Student: The target is a bacterial carbon monoxide dehydrogenase, possibly just one domain of it: MKIEGSYTFQAPREKVWTALLDPQIIAQCVPGCEGLKEVGPDQYEATMKIGIASVQGAYKGKIRIKDKRAPEHYVLSGEGTGGPGFMQGDVAIDLTEENGKTILKYSAEPKIGGLIAGLGQRMLGGVAKMMVEQFFKKVESLV

The starting design is a 79-residue minibinder: SPSFELLKDAQKQFYKLMSLDDQLEKIKKKKGEKAVKKAVKKLMKEYSKVMRKYGLSDEEIKKFKKNVRKLYKSVLKKQ

Folding the sequences together gives this model.
Amino acid sequence: MKIEGSYTFQAPREKVWTALLDPQIIAQCVPGCEGLKEVGPDQYEATMKIGIASVQGAYKGKIRIKDKRAPEHYVLSGEGTGGPGFMQGDVAIDLTEENGKTILKYSAEPKIGGLIAGLGQRMLGGVAKMMVEQFFKKVESLV
Amino acid sequence: SPSFELLKDAQKQFYKLMSLDDQLEKIKKKKGEKAVKKAVKKLMKEYSKVMRKYGLSDEEIKKFKKNVRKLYKSVLKKQ
Repeated sequence: MKIEGSYTFQAPREKVWTALLDPQIIAQCVPGCEGLKEVGPDQYEATMKIGIASVQGAYKGKIRIKDKRAPEHYVLSGEGTGGPGFMQGDVAIDLTEENGKTILKYSAEPKIGGLIAGLGQRMLGGVAKMMVEQFFKKVESLV
Repeated sequence: SPSFELLKDAQKQFYKLMSLDDQLEKIKKKKGEKAVKKAVKKLMKEYSKVMRKYGLSDEEIKKFKKNVRKLYKSVLKKQ
């Protein structure tokens, strides 16, 4: 499946760039994330705890930031894994500035396998787009 | 296009699915095997509703349910 869209931040591009690449801000914007552990240059691991109030389940994620051209472009390479499945892919992110605002354009073609793939590409595509937009909205609140 | 509430329901089911084996193992340890079976039955109802609203066929939903049952039986076999 292919995912693409845009988000407009009410902030200058350099502020948006700094926030998007800050692992402490990233961790605050990922649901259930308890922080990013740096495991190499621009490489992070995280555990997400999601579930029912009295019992939580966990899954793991890894990200790498690559192809940086500050303050206008980078690629976020990511994967999420749990027992019943996986999701992995690269998200290309491009920033432009207009009238003191930042326009972010993103595109990805993630690979999804295991039990999760059974949810179907339409459902998974909608969820992924919602999660990306929720992430950018939270980042904006911290800029 | 799907409603905001349908997308939120789908997001919730996605997160539950990503951590389902871990959640079921924790339920087994805290509350036992009967609680695992009850949790799976409830989750399968929730998944079916959302999947059907997204246009998955009865056959696709049946296949998904069969695979969820395989997962929870694996959880029940662990010591």

Where do they meet?

Tutor: The binder's first helix lies across a largely hydrophobic surface, formed by the target's helices from Leu115 to Met131 and its strands around Ile50 and Tyr59. The binder's second and third helices add contacts around the target's Leu115, Leu119 and Met123. All structures and binding effects here are computed rather than measured, and may be mistaken.

Student: The binder's Leu7, in helix 1, rests on the target's Gly126 and Met130. Is L7F predicted to bind more strongly?

Tutor: No, it appears to bind far more weakly, and the mutant has no reliable placement on the target. Glycine lets a neighboring helix come close, so there may be too little room for a ring.

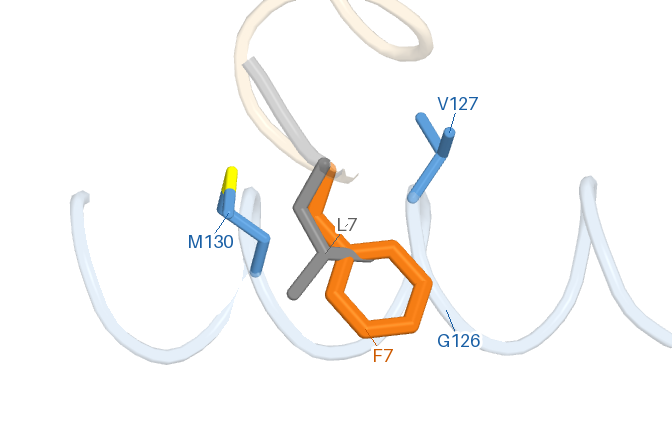
L7F beside the target's Gly126, Val127 and Met130, with the old side chain gray, the new one orange and target residues blue. Only one of the repeated predictions is pictured each time, with dashes for its possible hydrogen bonds; the text follows the consensus of the predictions, so the two can differ.

Student: Asp21, in helix 1, hydrogen-bonds to the backbone of the target's Gly83. What's the predicted effect of D21T?

Tutor: Neutral. Threonine only grazes the target's Gly83 and Pro84, so the lost hydrogen bond probably contributes little. We keep the starting design.

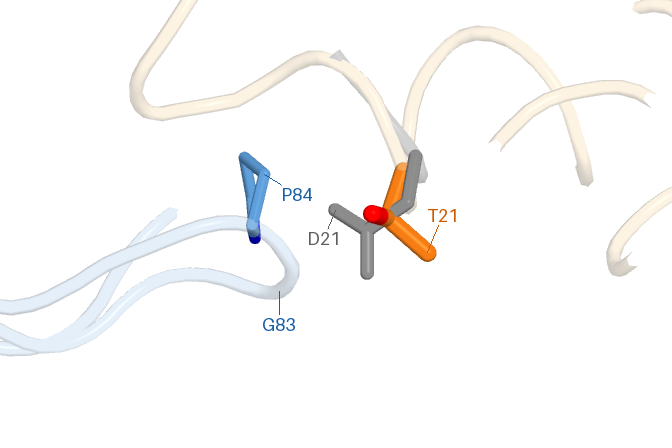
D21T beside the target's Gly83 and Pro84.

Student: Leu17, in helix 1, sits against the target's Leu115, Ile116 and Leu119. Would the binder be expected to bind better or worse after L17K?

Tutor: Much worse, apparently, with no dependable binding arrangement. Burying a charge among those aliphatic side chains likely costs too much.

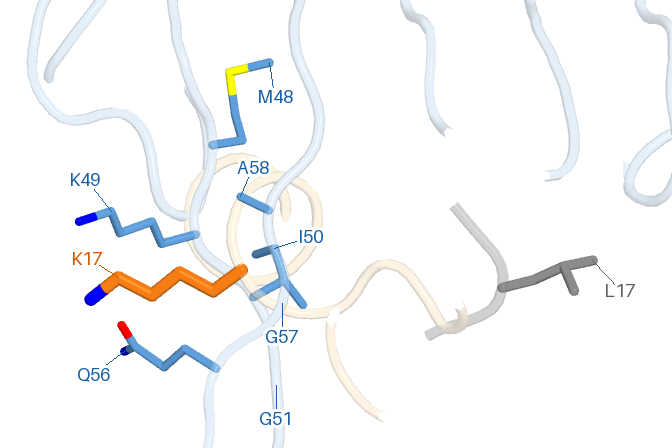
L17K laid onto the earlier pose, with the target's Ile50, Gly51 and Gln56.

Student: Take L17S, M18V and V68M together. Besides Leu17's contacts, Met18 touches the target's Tyr59, Thr81 and Ile116, and Val68, in helix 3, touches its Leu115. Is this predicted to be deleterious?

Tutor: Yes, severely, and the complex becomes uncertain. Serine and valine both remove hydrophobic bulk, a plausible cause, but no edit can be singled out.

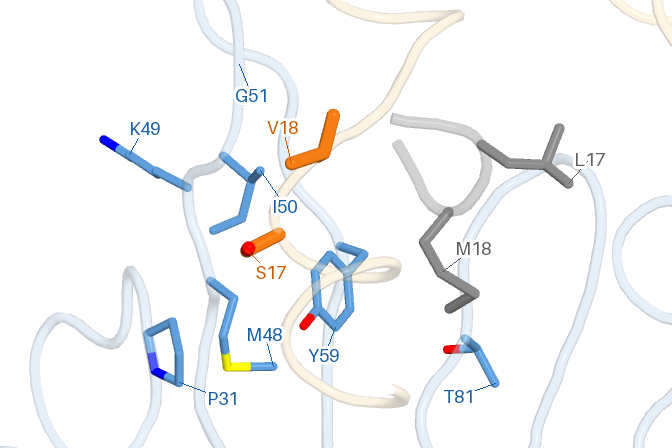
M18V and L17S laid onto the earlier pose, with the target's Ile50, Tyr59 and Thr81.

Student: Gln23, in helix 1, only brushes the target's Ile50, Val55, Gln56 and Gly57. Is the Q23Y mutant a better predicted binder than the running best?

Tutor: Yes, it's the better binder in the prediction, and becomes the running best. Tyr23 settles against the target's Val55, probably giving it a broad nonpolar cover. The binder's Met18 also gains contact with the target's Ile50 and a backbone hydrogen bond to its Tyr59, while the binder's Phe4 and Gln11 lose some packing.

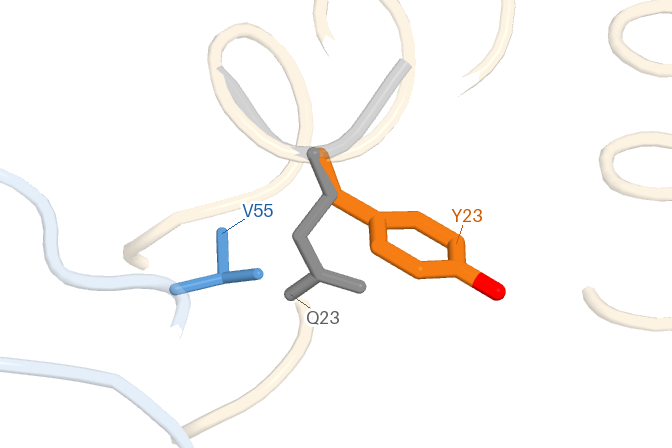
Q23Y beside the target's Val55, with the old binder laid onto the new pose.

Student: Back to Val68, which leans on the target's Leu115. Does the modelled V68Q mutant hold on more tightly?

Tutor: Seemingly not; its predicted grip loosens drastically, leaving no trustworthy pose. A longer, polar side chain may disturb how helix 3 sits against the target or the rest of the binder.

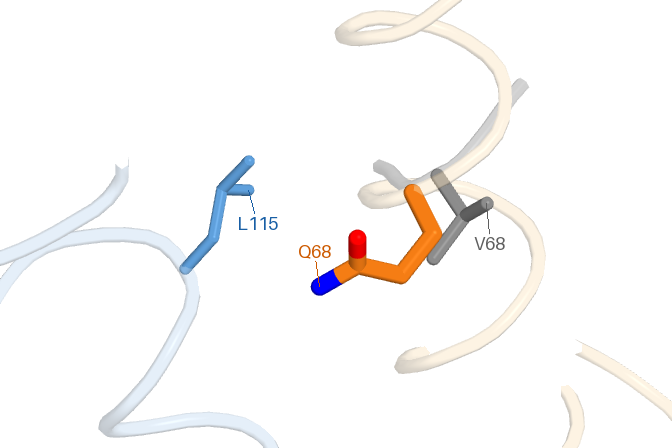
V68Q beside the target's Leu115.

Student: Consider M18F, L56S and F64L. Met18 meets the target's Ile50, Tyr59 and Ile116; Leu56, in a binder loop, meets its Gly120; and Phe64, in helix 3, meets its Leu115, Gly118 and Leu119. Is stronger binding predicted?

Tutor: No, this mutant appears to bind more weakly. Phe18 loses the target's Ile50 and the backbone hydrogen bond to Tyr59, Ser56 just skims the target's Leu119, and Leu64 no longer reaches it. Any of these losses could matter.

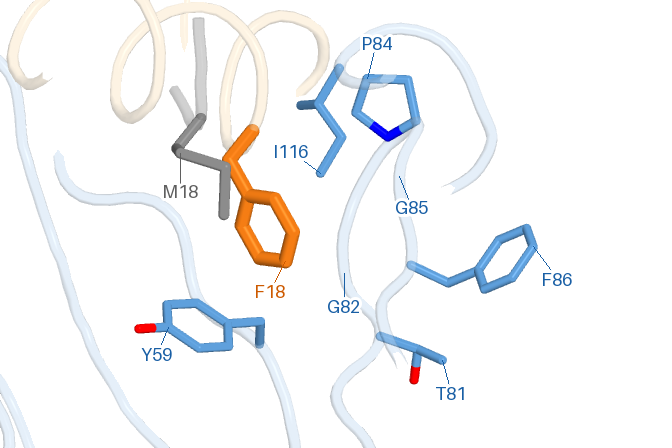
M18F with the target's Tyr59, Thr81, Phe86 and Ile116.

Student: What about L7Y, F14A and Y54I? Leu7 lies on the target's Gly126 and Met130, Phe14 in helix 1 on its Ile116, Leu124, Val127 and Met131, and Tyr54 in helix 2 on its Arg122 and Met123. What's the predicted effect?

Tutor: Strongly negative, with no convincing complex. Alanine probably leaves a cavity, and position 7 again receives a ring, but the edits can't be separated.

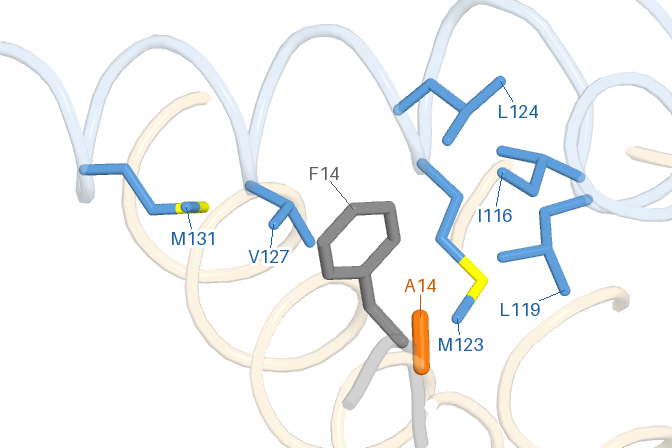
F14A laid onto the earlier pose, with the target's Ile116, Leu124, Val127 and Met131.

Student: In helix 2, the binder's Val50 touches the target's Met123, and Met51 touches its Leu119, as does Phe64. Should binding be better or worse after V50I, M51V and F64Y?

Tutor: Far worse, by prediction. The binder's Ile50 hardly reaches the target's Met123, Val51 makes no lasting contact, and Tyr64 keeps only the target's Gly118. The binder's Leu56 picks up Met123, but the combined loss of cover around the target's Leu119 may outweigh that.

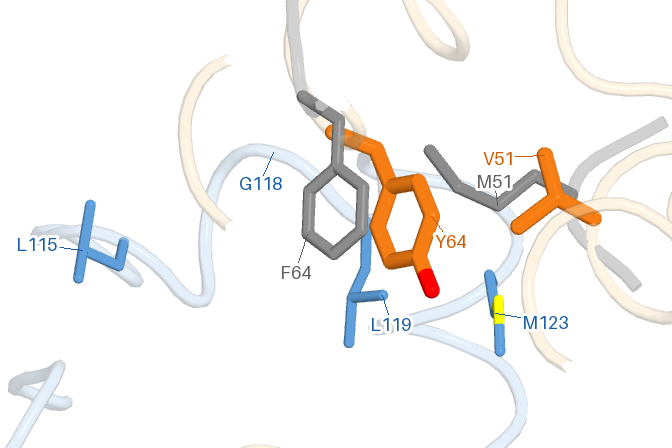
F64Y and M51V with the target's Leu115, Gly118, Leu119 and Met123.

Student: Ala10, in helix 1, faces the target's Met123, Phe14 fills its hydrophobic patch around Leu124, and Met51 meets its Leu119. Are A10S, F14H and M51I together predicted to be deleterious?

Tutor: Yes, heavily, and the binder's placement becomes doubtful. Serine and histidine bring polar atoms to nonpolar surfaces, which may explain it, though isoleucine's branching could also contribute.

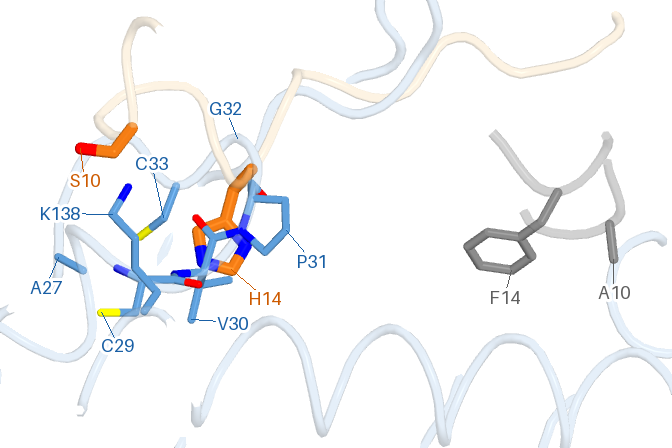
F14H and A10S laid onto the earlier pose, with the target's Val30, Pro31 and Lys138.

Student: Lys26, in helix 1, hydrogen-bonds to the target's Ser54. Is K26R a better predicted binder than the running best?

Tutor: No, they're on par. Arginine adds a hydrogen bond to that serine's backbone and touches the target's Val55. At this edge, water probably competes well for such bonds. Lysine stays.

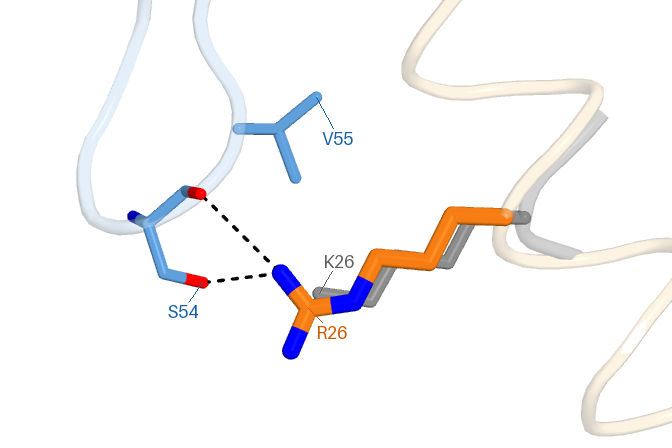
K26R beside the target's Ser54 and Val55.

Student: Try Y15F, S19Q and K26N, all in helix 1. Tyr15 contacts the target's Ile50, Gly51 and Met131, Ser19 its Val55 and Gln56, and Lys26 its Ser54. Is a tighter hold predicted?

Tutor: Seemingly not; the grip stays similar, and the edits aren't kept. Gln19 hydrogen-bonds to the backbone of the target's Ile50 and Gly57, Phe15 keeps Ile50 and Met131, and Asn26 touches Val55. However, the binder's Met18 loses its Ile50 contact and backbone bond, so gains and losses may cancel.

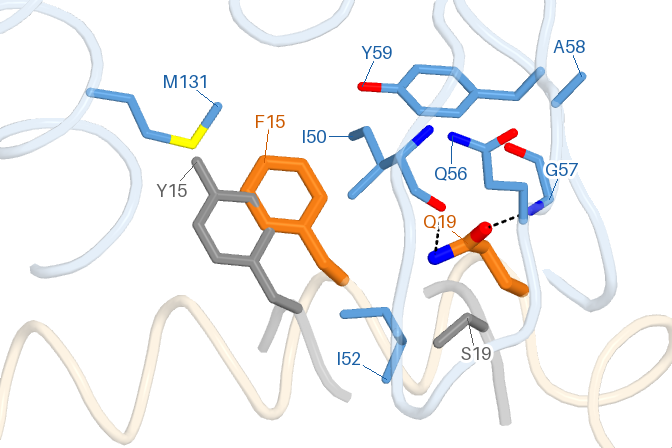
S19Q and Y15F with the target's Ile50, Gly57 and Met131.

Student: Phe14 and Leu17 cover the target's helices around Ile116, while Ser19 meets its Val55 and Gln56. Are F14L, L17I and S19I together predicted to strengthen binding?

Tutor: No, binding appears comparable, so the running best stands. Leu14 retains only the target's Leu124 and Ile17 only its Leu115, while Ile19 lies against its Ile50, Val55 and Gly57. Staying hydrophobic may suffice at 14 and 17, though Ile19 could be compensating.

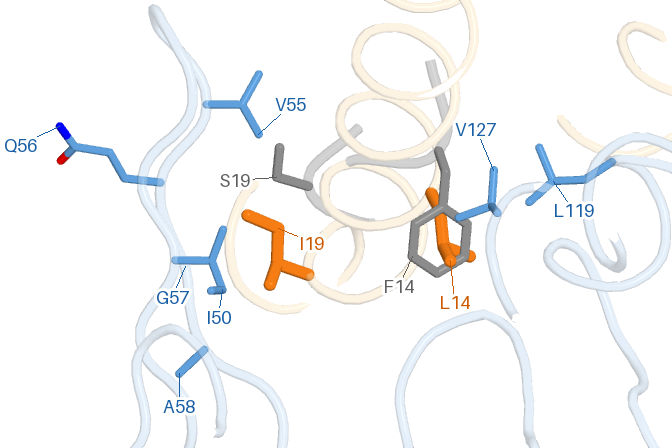
S19I and F14L with the target's Ile50, Val55, Leu119 and Val127.

Student: Lys16, in helix 1, rests against the target's Ile52. What's the predicted effect of K16W?

Tutor: Neutral, so it isn't adopted. Tryptophan touches the same target residue, and its extra surface probably stays mostly exposed.

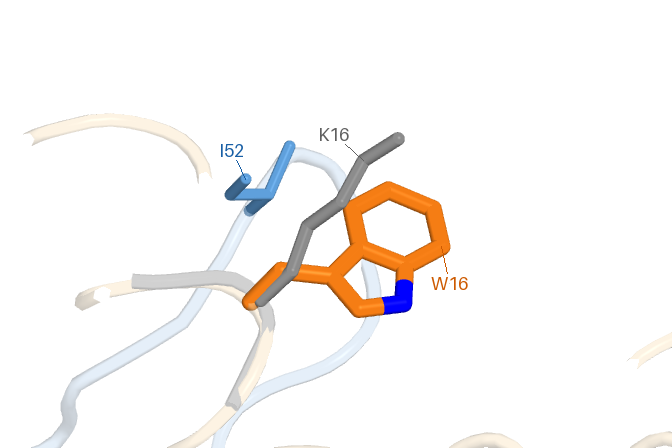
K16W beside the target's Ile52.

Student: Leu71, in helix 3, makes only glancing contact with the target's Leu115. Would we expect better or worse binding after L71F?

Tutor: Better, in the model, and this mutant is the new running best. Phe71 reaches the target's Gly83, Pro84 and Leu115. Aromatic rings stack well against proline, and this one seems to bridge a target loop and helix.

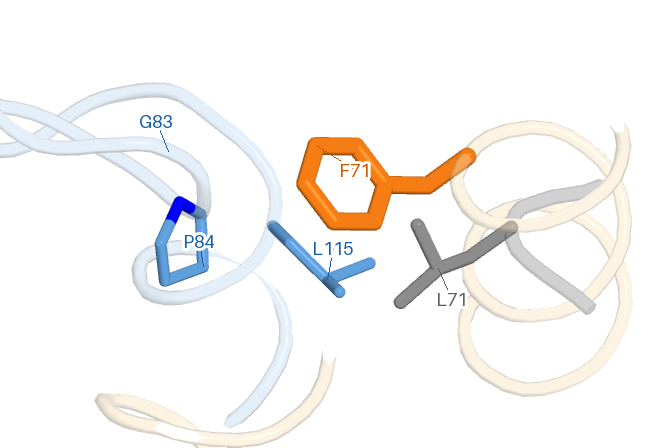
L71F with the target's Gly83, Pro84 and Leu115.

Student: Lys16 still touches the target's Ile52. Is K16R predicted to be deleterious?

Tutor: No, it is predicted to be neutral, and lysine stays. Arginine scarcely meets that isoleucine, which suggests the contact matters little.

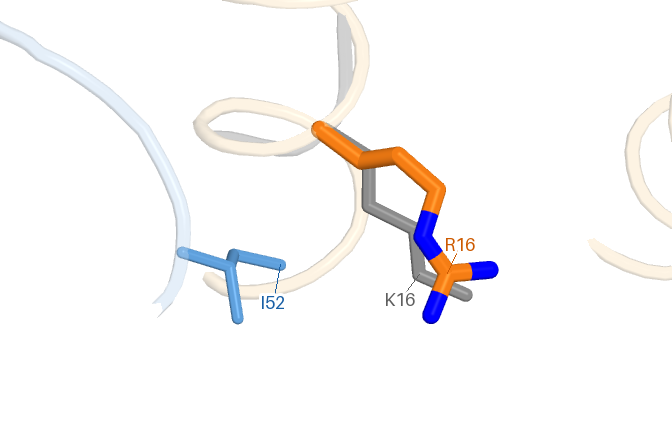
K16R beside the target's Ile52.

Student: Phe4, near the start of helix 1, now only brushes the target's Met130. Is F4P a better predicted binder than the running best?

Tutor: No, they're on par, and we keep phenylalanine. Proline makes no persistent target contact, but there is little to lose, and helices often tolerate it in their first turn.

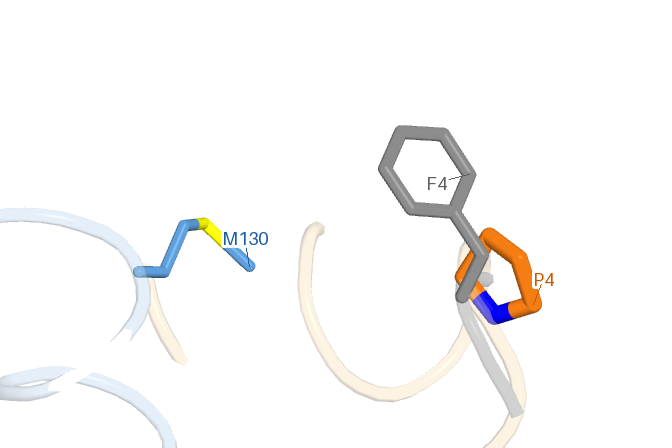
F4P beside the target's Met130.

Student: In helix 1, Gln11 touches the target's Met130 and hydrogen-bonds to its Gln134. Tyr15 meets its Ile50, Gly51, Ile52 and Met131, and Ser19 its Val55 and Gln56. With Q11M, Y15K and S19G, is the modelled hold tighter?

Tutor: Seemingly yes, and all three edits enter the running best. Met11 nestles against the target's Val127, Met130 and Met131, Lys15 keeps Gly51 and Ile52, and Gly19 only skims the strands. The binder's Asp21 gains contact with the target's Pro84, and Asp22 hydrogen-bonds to the backbone of its Gln56. Methionine may suit that greasy patch, and glycine may let the helix settle closer, but the credit can't be divided.

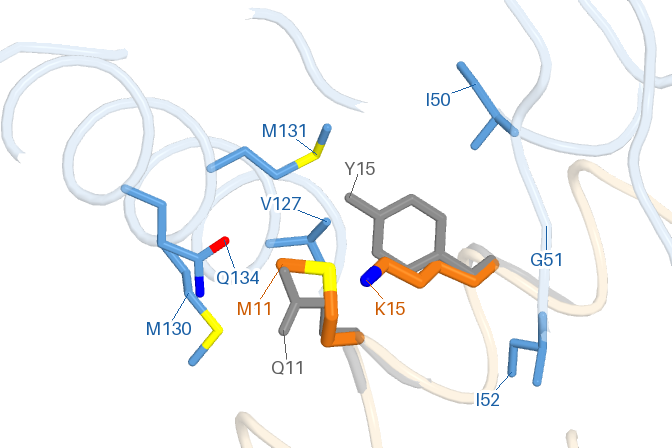
Y15K and Q11M with the target's Gly51, Ile52, Val127, Met130 and Met131.

Student: Leu17 remains against the target's Leu115, Ile116 and Leu119. Is L17Q predicted to bind more strongly?

Tutor: No, it appears to bind far more weakly, with no credible pose. Glutamine is uncharged, so burying a polar group here, charged or not, is the likely problem.

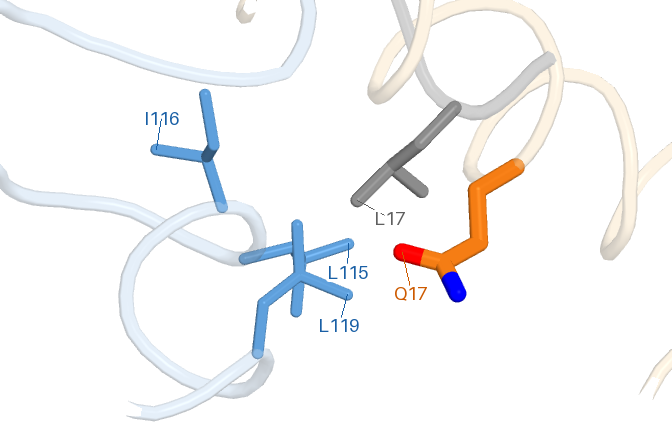
L17Q with the target's Leu115, Ile116 and Leu119.

Student: Which design comes out best overall?

Tutor: The one carrying Q23Y, L71F, Q11M, Y15K and S19G. It is predicted to bind far better than the start, with a confidently modelled interface: SPSFELLKDAMKQFKKLMGLDDYLEKIKKKKGEKAVKKAVKKLMKEYSKVMRKYGLSDEEIKKFKKNVRKFYKSVLKKQ

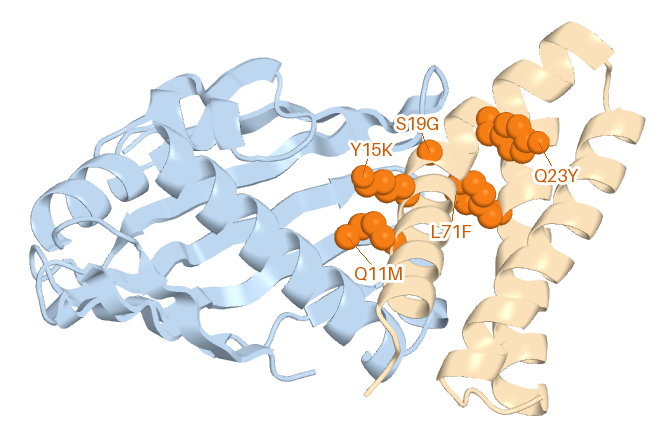
The final complex, with the target pale blue, the binder pale orange and side chains that differ from the start as orange spheres.

Student: So what does this target want from a binder?

Tutor: The predictions favor a hydrophobic stripe along helix 1. That means leucine at 7 against the target's Gly126, leucine or perhaps isoleucine at 17 against its Leu115, and sizeable nonpolar residues at 14 and 18. Met11 suits the target's Val127, Met130 and Met131, although it is only seen alongside Lys15 and Gly19. The binder's Val50, Met51, Tyr54, Leu56 and Phe64 cover the target from Gly118 to Met123 and seem worth keeping, on evidence from combined edits.

The clearest predicted gains come from aromatic rings at the margins: the binder's Tyr23 on the target's Val55, and Phe71 on its Pro84 and Leu115. Binder positions 4, 16, 21 and 26 look tolerant, and extra hydrogen bonds at 26 bring no predicted benefit. The predictions argue against a ring at 7, polar side chains at 17 or 68 and, less certainly, a tiny or polar one at 14.